Biochemist: What surface does this 67-residue minibinder cover on its target, dihydrofolate reductase from Pseudomonadota?

The target sequence is MTRLALIAAVARNGIIGVANRLPWHLPEDMKFFRETTRGQPVIMGRKTWESLPDTFRPLPGRHNIVVSRNPDFRAAGATLVTSLPGALTAAGDADTAYLIGGAELYRQALPLADRLVLTEIDRD

The starting binder is MSELEKSIKEFKDFLKKEGSTPEGQVLLFFVADAMRDKVKGDEEETKEFLDILKESHPSIVEFYENN

Co-folded model of the target and the binder:
């Protein structure tokens, strides 16, 4: 069964309470993170998809899954689903699918997520 | 406007919208990583994108170049 991972960016002075289960917060952890996520499906909402430059719709090298409650929405090069559970089904045999935005999907995903991956931003 | 010029404009607009938000930082990481998987012949576009990122997100460029 495909696991769901959330990715969050945190400032050094702000720690998410469940972060103690996540292995990564250092530059070398970012290399391992990249190697782990490469080729795995990414899940995003419609607004996030629309924010991408055309040359990155779809993001190359991985399965793009777009969640929209409108079943008539079209995203060329992506798999369209109407729910987050539907997105996990669409991920098929993948080990882990990564949610990359937006805010509403993050809120829906928190009770479903198997891991939270952190990257450090802004040292203030 | 040429295809390259259009692509550069879209990338700048993307960074303006997303480049400073927490959600956008996650998305930018995946975009930068995906540049490695772009089709052969996109090297000029990729160089232009990296040049733009050096101004606003130099740590992303460092990650891209060192990994």
């Amino acid at each position: 069964m495909t696991r769901l991972a959330l990715i969050a960016a945190v400032a050094r002075n702000g720690i998410i309470g469940v972060a103690n289960r996540l292995p990564w917060h250092l530059p070398e952890d970012m290399k391992f993170f990249r190697e782990t996520t490469r080729g795995q499906p990414v899940i995003m909402g419609r607004k996030t998809w629309e924010s991408l430059p055309d040359t990155f719709r779809p993001l190359p090298g991985r399965h793009n899954i777009v969640v929209s409650r409108n079943p008539d929405f079209r995203a060329a090069g992506a798999t369209l689903v109407t729910s987050l559970p539907g997105a996990l089904t669409a991920a098929g045999d993948a080990d882990t699918a990564y949610l990359i935005g937006g805010a509403e999907l993050y809120r829906q995903a928190l009770p479903l997520a198997d891991r939270l991956v952190l990257t450090e931003i802004d040292r203030d | 406007m040429s295809e390259l010029e259009k692509s550069i404009k879209e990338f700048k607009d993307f960074l303006k919208k997303e480049g400073s938000t927490p959600e956008g930082q996650v998305l930018l990481f995946f975009v930068a990583d995906a540049m490695r998987d772009k089709v052969k012949g996109d090297e000029e576009e990729t160089k232009e994108f990296l040049d733009i990122l050096k101004e606003s997100h130099p740590s992303i460029v460092e990650f891209y170049e060192n990994n």

Structural biologist: It covers a hydrophobic cleft and both rims. Binder helix 2 reaches in toward target Ile7, Val42 and Ile100. One rim is the target loop from Leu52 to Phe56, and the other is a helix bearing Met30, Phe33 and Arg34. Every structure and binding outcome here comes from computation, with nothing measured.

Biochemist: The starting binder is the current lead, then. What does the first step, E10L+F63K, do to it?

Structural biologist: Predicted affinity is far lower. In the current lead, Glu10 on helix 1 hydrogen-bonds to the backbone of target Asp54, while Phe63 on helix 4 rests against target Met30 and Arg34. Leucine cannot make that bond, and lysine brings positive charge near an arginine. Either could hurt, but the variant has no reliable placement.

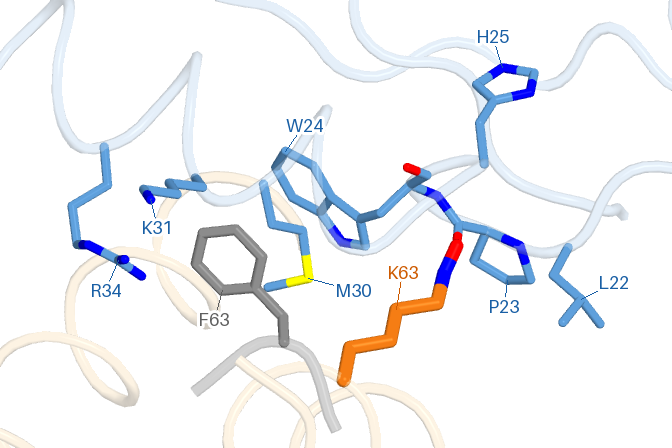
F63K near target Met30, Lys31 and Arg34, with the old side chain gray, the new one orange and target residues blue. Throughout, dashed lines are the polar contacts of just the one model drawn; some don't hold up in repeat predictions, and the text doesn't count them.

Biochemist: What about D33W+F63Q?

Structural biologist: It is expected to be a much weaker binder. Binder Asp33 on helix 2 forms salt bridges with target Arg34 and Arg62, which tryptophan cannot keep, and glutamine removes the aromatic ring at binder position 63. The new complex is too uncertain to show what replaces those contacts.

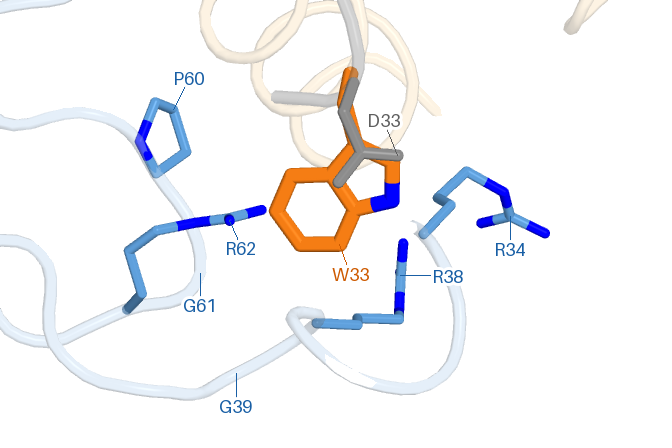
D33W laid onto the earlier pose, near target Arg34, Arg38 and Arg62.

Biochemist: How does F29A+M35V fare?

Structural biologist: The pair is predicted to be neutral. On helix 2, binder Ala29 still touches target Met30 and Phe33 but lacks phenylalanine's contact with Arg34. Binder Val35 meets target Phe56 as methionine does. The binder shifts and its Glu10 gains hydrogen bonds to target Thr55, perhaps compensating. Neither edit is kept.

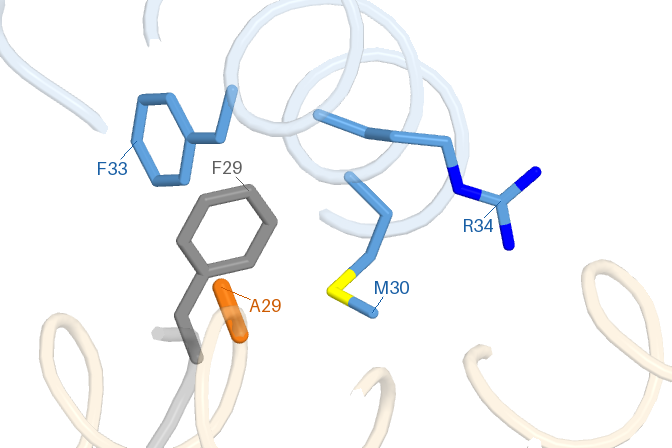
F29A beside target Met30, Phe33 and Arg34.

Biochemist: And M35L+K38M?

Structural biologist: It scores far below the current lead. Binder Met35 and Lys38 both lie against target Phe56, and the lysine also hydrogen-bonds to target Thr55. Methionine cannot donate that bond, a possible cause, though the edits come together and yield no trustworthy pose.

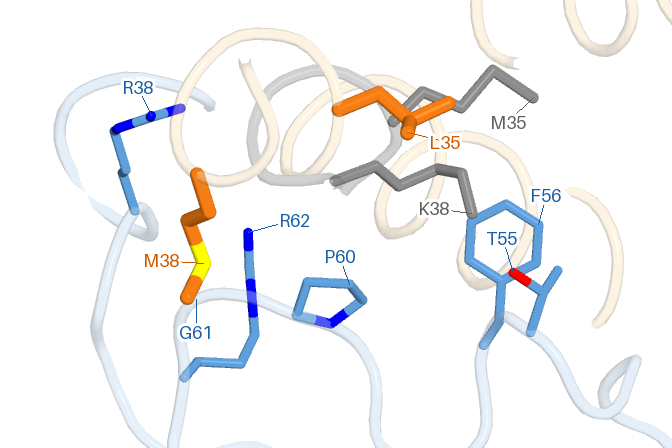
M35L+K38M laid onto the earlier pose, near target Thr55 and Phe56.

Biochemist: What happens with F29R+K38M?

Structural biologist: This is predicted to be strongly deleterious. Besides removing the same lysine, it puts a positive charge where binder Phe29 meets target Met30, Phe33 and Arg34. That seems a poor match for a greasy patch beside an arginine, but the new contacts are unresolved.

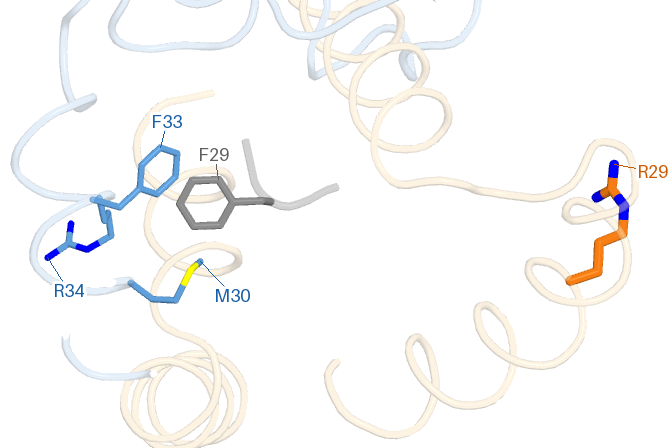
F29R laid onto the earlier pose, beside target Met30, Phe33 and Arg34.

Biochemist: Where does E10D+D33M land?

Structural biologist: It scores far below the current lead, with no dependable pose. Aspartate at binder position 10 may be too short to reach the backbone of target Asp54, and methionine at 33 has no charge to pair with the target arginines.

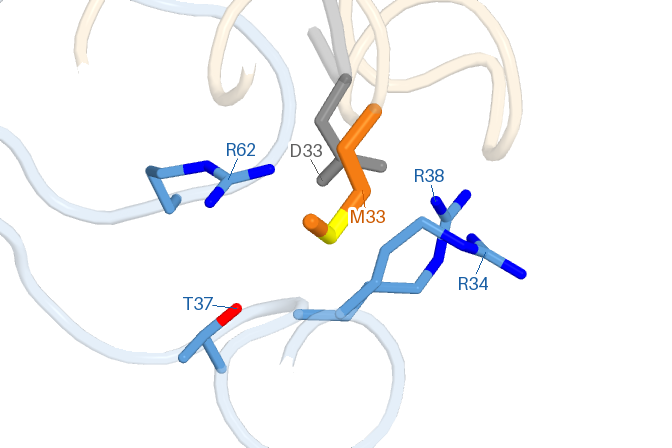
D33M laid onto the earlier pose, near target Arg34 and Arg62.

Biochemist: And D33T+N67Y?

Structural biologist: Predicted affinity is lower. The binder's terminal Asn67 has a backbone hydrogen bond with target Arg34, whose fate is unclear because the variant cannot be placed reliably. Threonine, like tryptophan and methionine, removes the acid at binder position 33. The pattern suggests that charge matters, although each case includes another edit.

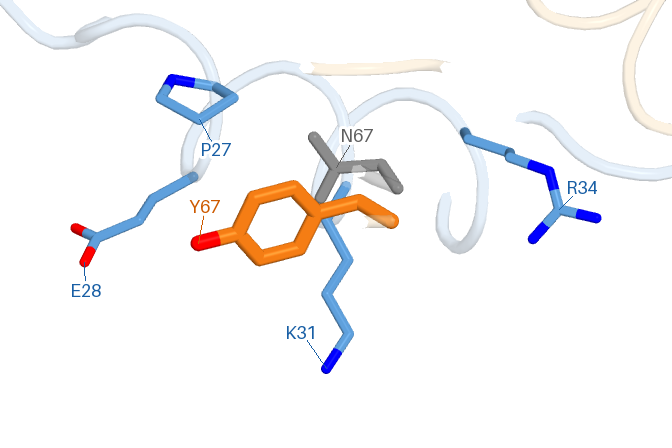
N67Y near target Lys31 and Arg34.

Biochemist: What does E18P+F49Y do?

Structural biologist: It scores about level and is not kept. Binder Glu18 on helix 1 hydrogen-bonds to target Ser51, and binder Phe49 on helix 3 touches target Thr55 and Phe56. Neither replacement holds a lasting contact. However, the binder shifts and its Lys6 forms a salt bridge with target Asp54, which may offset the losses.

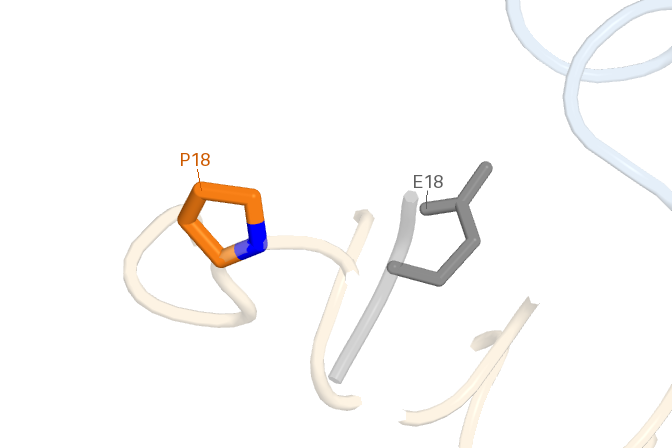
E18P, with the old binder laid onto the new pose and no target residue close enough to draw.

Biochemist: How about S7A+N67Q?

Structural biologist: It is expected to be a stronger binder and becomes the current lead. On helix 1, binder Ser7 grazes target Thr55, while alanine grazes Phe56 too. Binder Gln67 only brushes target Arg34, without the backbone bond. Binder Lys6 now touches target Thr55, and binder Glu10 hydrogen-bonds to it. A better grip on that loop may outweigh losses elsewhere, including the salt bridge from binder Asp33 to target Arg62, but neither edit can take sole credit.

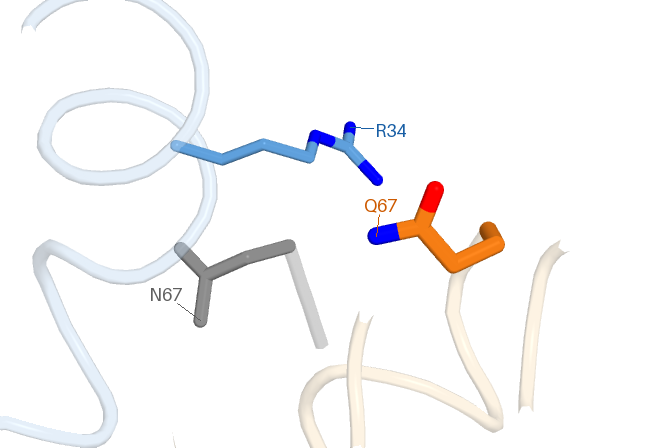
N67Q beside target Arg34, with the old binder laid onto the new pose.

Biochemist: What comes of S20D on that background?

Structural biologist: Predicted affinity is essentially unchanged, so serine stays. Binder Ser20 on helix 1 has no persistent target contact. Aspartate adds a backbone hydrogen bond with target Arg123, showing that an extra bond need not bring a gain.

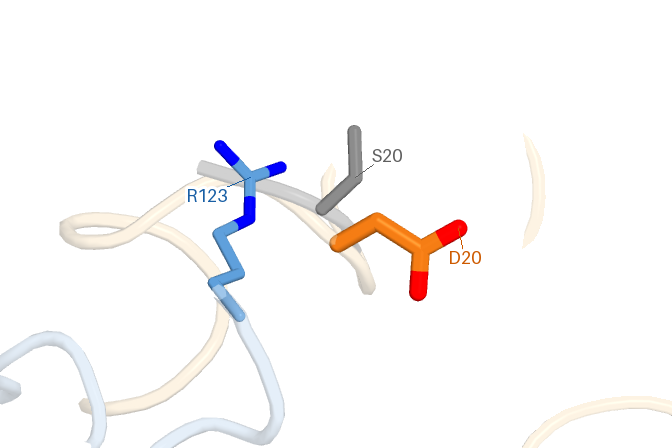
S20D beside target Arg123.

Biochemist: And A34G+R36L?

Structural biologist: The pair is predicted to be deleterious. Binder Ala34 nestles against target Phe56 and Pro60, which glycine hardly reaches. Leucine removes the like-charge pairing of binder Arg36 with target Arg34, but makes little contact itself, and the binder shifts. Lost packing, or glycine loosening helix 2, may outweigh any electrostatic relief.

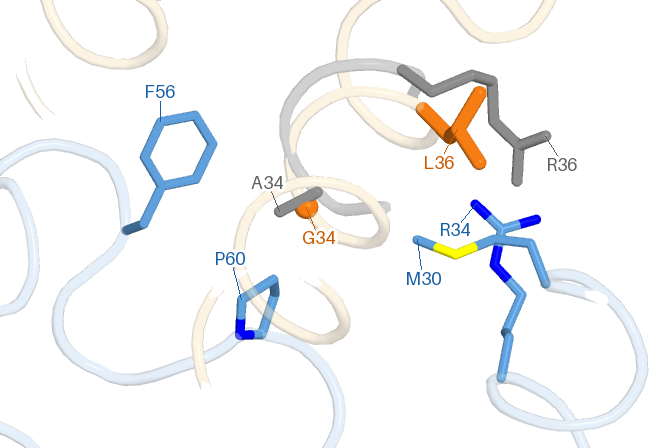
A34G+R36L near target Met30, Arg34, Phe56 and Pro60.

Biochemist: What does D33E do?

Structural biologist: Predicted affinity is higher, and the edit joins the current lead. Glutamate keeps aspartate's packing and salt bridge with target Arg34. Binder Gln67 gains a hydrogen bond to that arginine, while binder Phe29 loses touch with target Met30. This edit stands alone, so the gain is its own. The extra methylene plausibly lets the charges meet with better geometry.

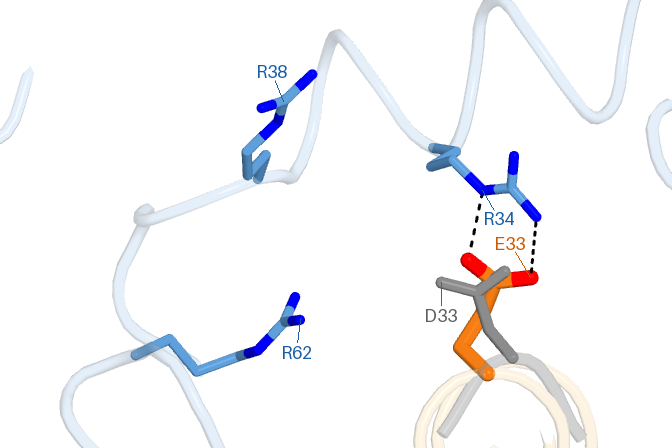
D33E near target Arg34, Arg38 and Arg62.

Biochemist: How does A34K+I60K compare?

Structural biologist: It is expected to be a far weaker binder. Binder Ala34 fits against target Phe56 and Pro60, and binder Ile60 on helix 4 against target Met30. Long, charged lysines probably suit these nonpolar spots poorly, though no credible pose shows which is responsible.

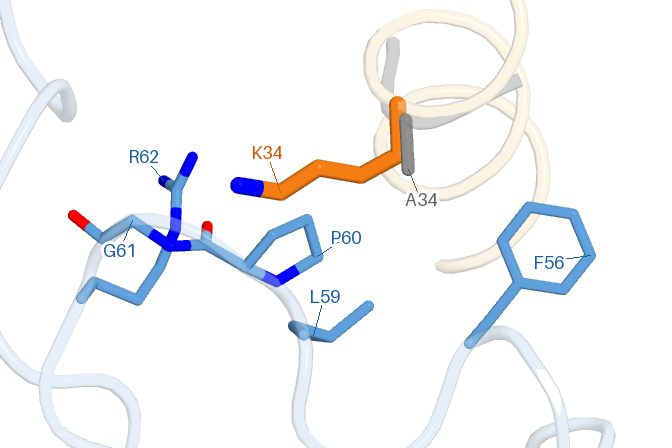
A34K laid onto the earlier pose, near target Phe56, Pro60 and Arg62.

Biochemist: And S20D+F29R?

Structural biologist: It scores below the current lead. Binder Asp20 only skims target Arg123. Binder Arg29 keeps phenylalanine's contact with target Phe33, touches Met30 and hydrogen-bonds to Thr119, but leaves target Arg34, which also loses its bond to binder Gln67. Since S20D alone looks neutral on the previous lead, F29R is the likelier cause.

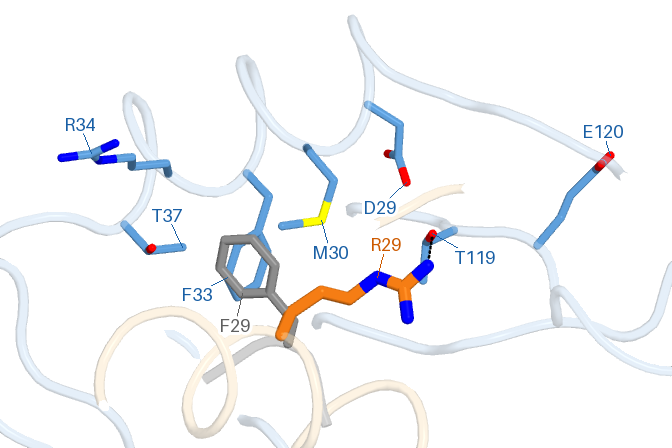
F29R among target Met30, Phe33, Arg34 and Thr119.

Biochemist: What about E10Q+H57R?

Structural biologist: This step is predicted to be beneficial and gives the new current lead. Binder Glu10 sits near target Asp54, acid against acid. Glutamine keeps the contacts with target Pro53, Asp54 and Thr55 and replaces that repulsion with another hydrogen bond. Binder loop position 57 has no stable target contact as histidine or arginine, so the contacts point to E10Q, though its effect is not isolated.

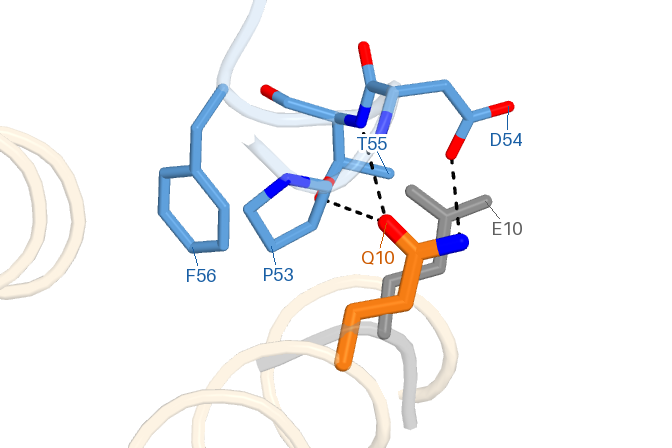
E10Q beside target Pro53, Asp54 and Thr55.

Biochemist: How does F29R+E55A do?

Structural biologist: Predicted affinity is lower. Binder Arg29 again trades contact with target Arg34 for a bond to Thr119. The pose shifts, and binder helix 4 loses contact with target His25 and Pro27. Binder position 55 on helix 3 engages the target in neither form, so suspicion again falls on arginine.

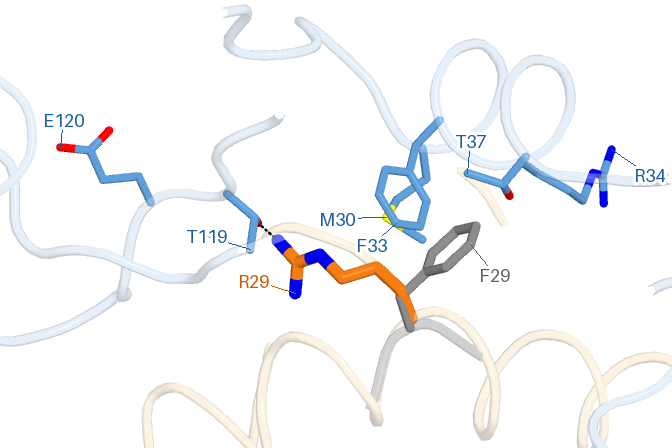
F29R near target Phe33, Arg34 and Thr119.

Biochemist: And Q10M+S56N?

Structural biologist: It is expected to be a weaker binder. Binder Met10 still lies against target Pro53 and Thr55 but loses glutamine's hydrogen bonds, and binder Lys6 loses its salt bridge to target Asp54. Binder position 56 on helix 3 makes no consistent contact before or after. Packing alone seems insufficient at position 10.

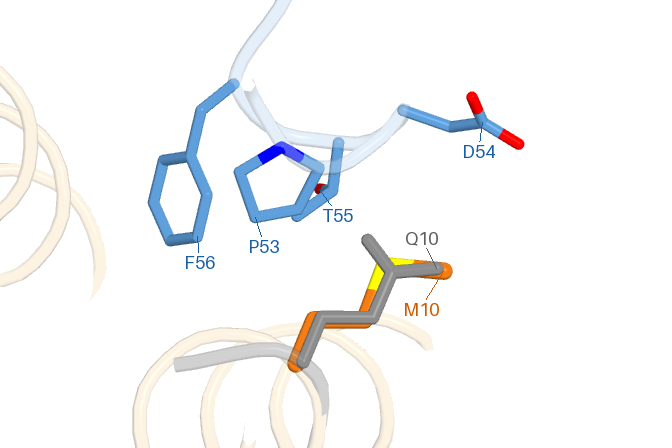
Q10M beside target Pro53, Asp54 and Thr55.

Biochemist: Which design is best overall?

Structural biologist: The one carrying S7A+E10Q+D33E+H57R+N67Q. Its predicted affinity is far higher than the starting binder's, and its interface is modelled with confidence.

Its sequence is MSELEKAIKQFKDFLKKEGSTPEGQVLLFFVAEAMRDKVKGDEEETKEFLDILKESRPSIVEFYENQ

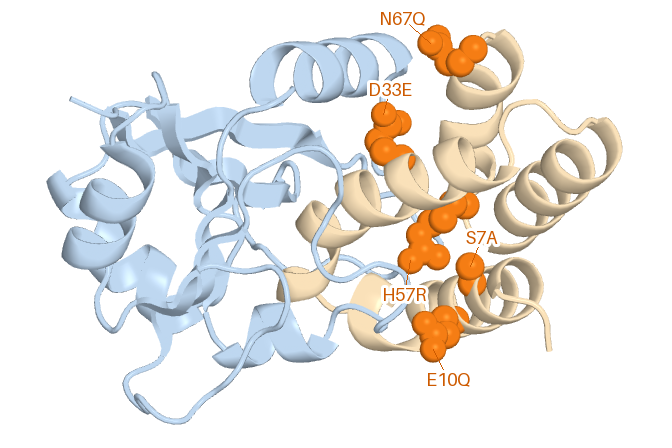
The whole final complex, with the target pale blue, the binder pale orange and side chains that differ from the start as orange spheres.

Biochemist: So what does this target want from a binder?

Structural biologist: The predictions favor a hydrophobic center with well-matched polar edges. Binder Val26, Leu27 and Phe30 fill the cleft around target Ile100, although no step tests them. Binder Phe11, Val31, Ala34, Met35 and Lys38 surround target Phe56, while binder Phe29, Ile60 and Phe63 cover target Met30.

At the edges, they favor an acid at binder position 33, preferably glutamate, facing target Arg34, and a neutral hydrogen-bonding glutamine at binder position 10, facing target Asp54 and Thr55. Binder Lys6 and Lys38 help hold that same loop.

They disfavor arginine at binder position 29, though alanine appears tolerated there. With less certainty, because the edits come in pairs, they also disfavor losing the acid at 33, a nonpolar or shortened side chain at 10, glycine or lysine at 34, methionine at 38, and polar replacements at 60 or 63.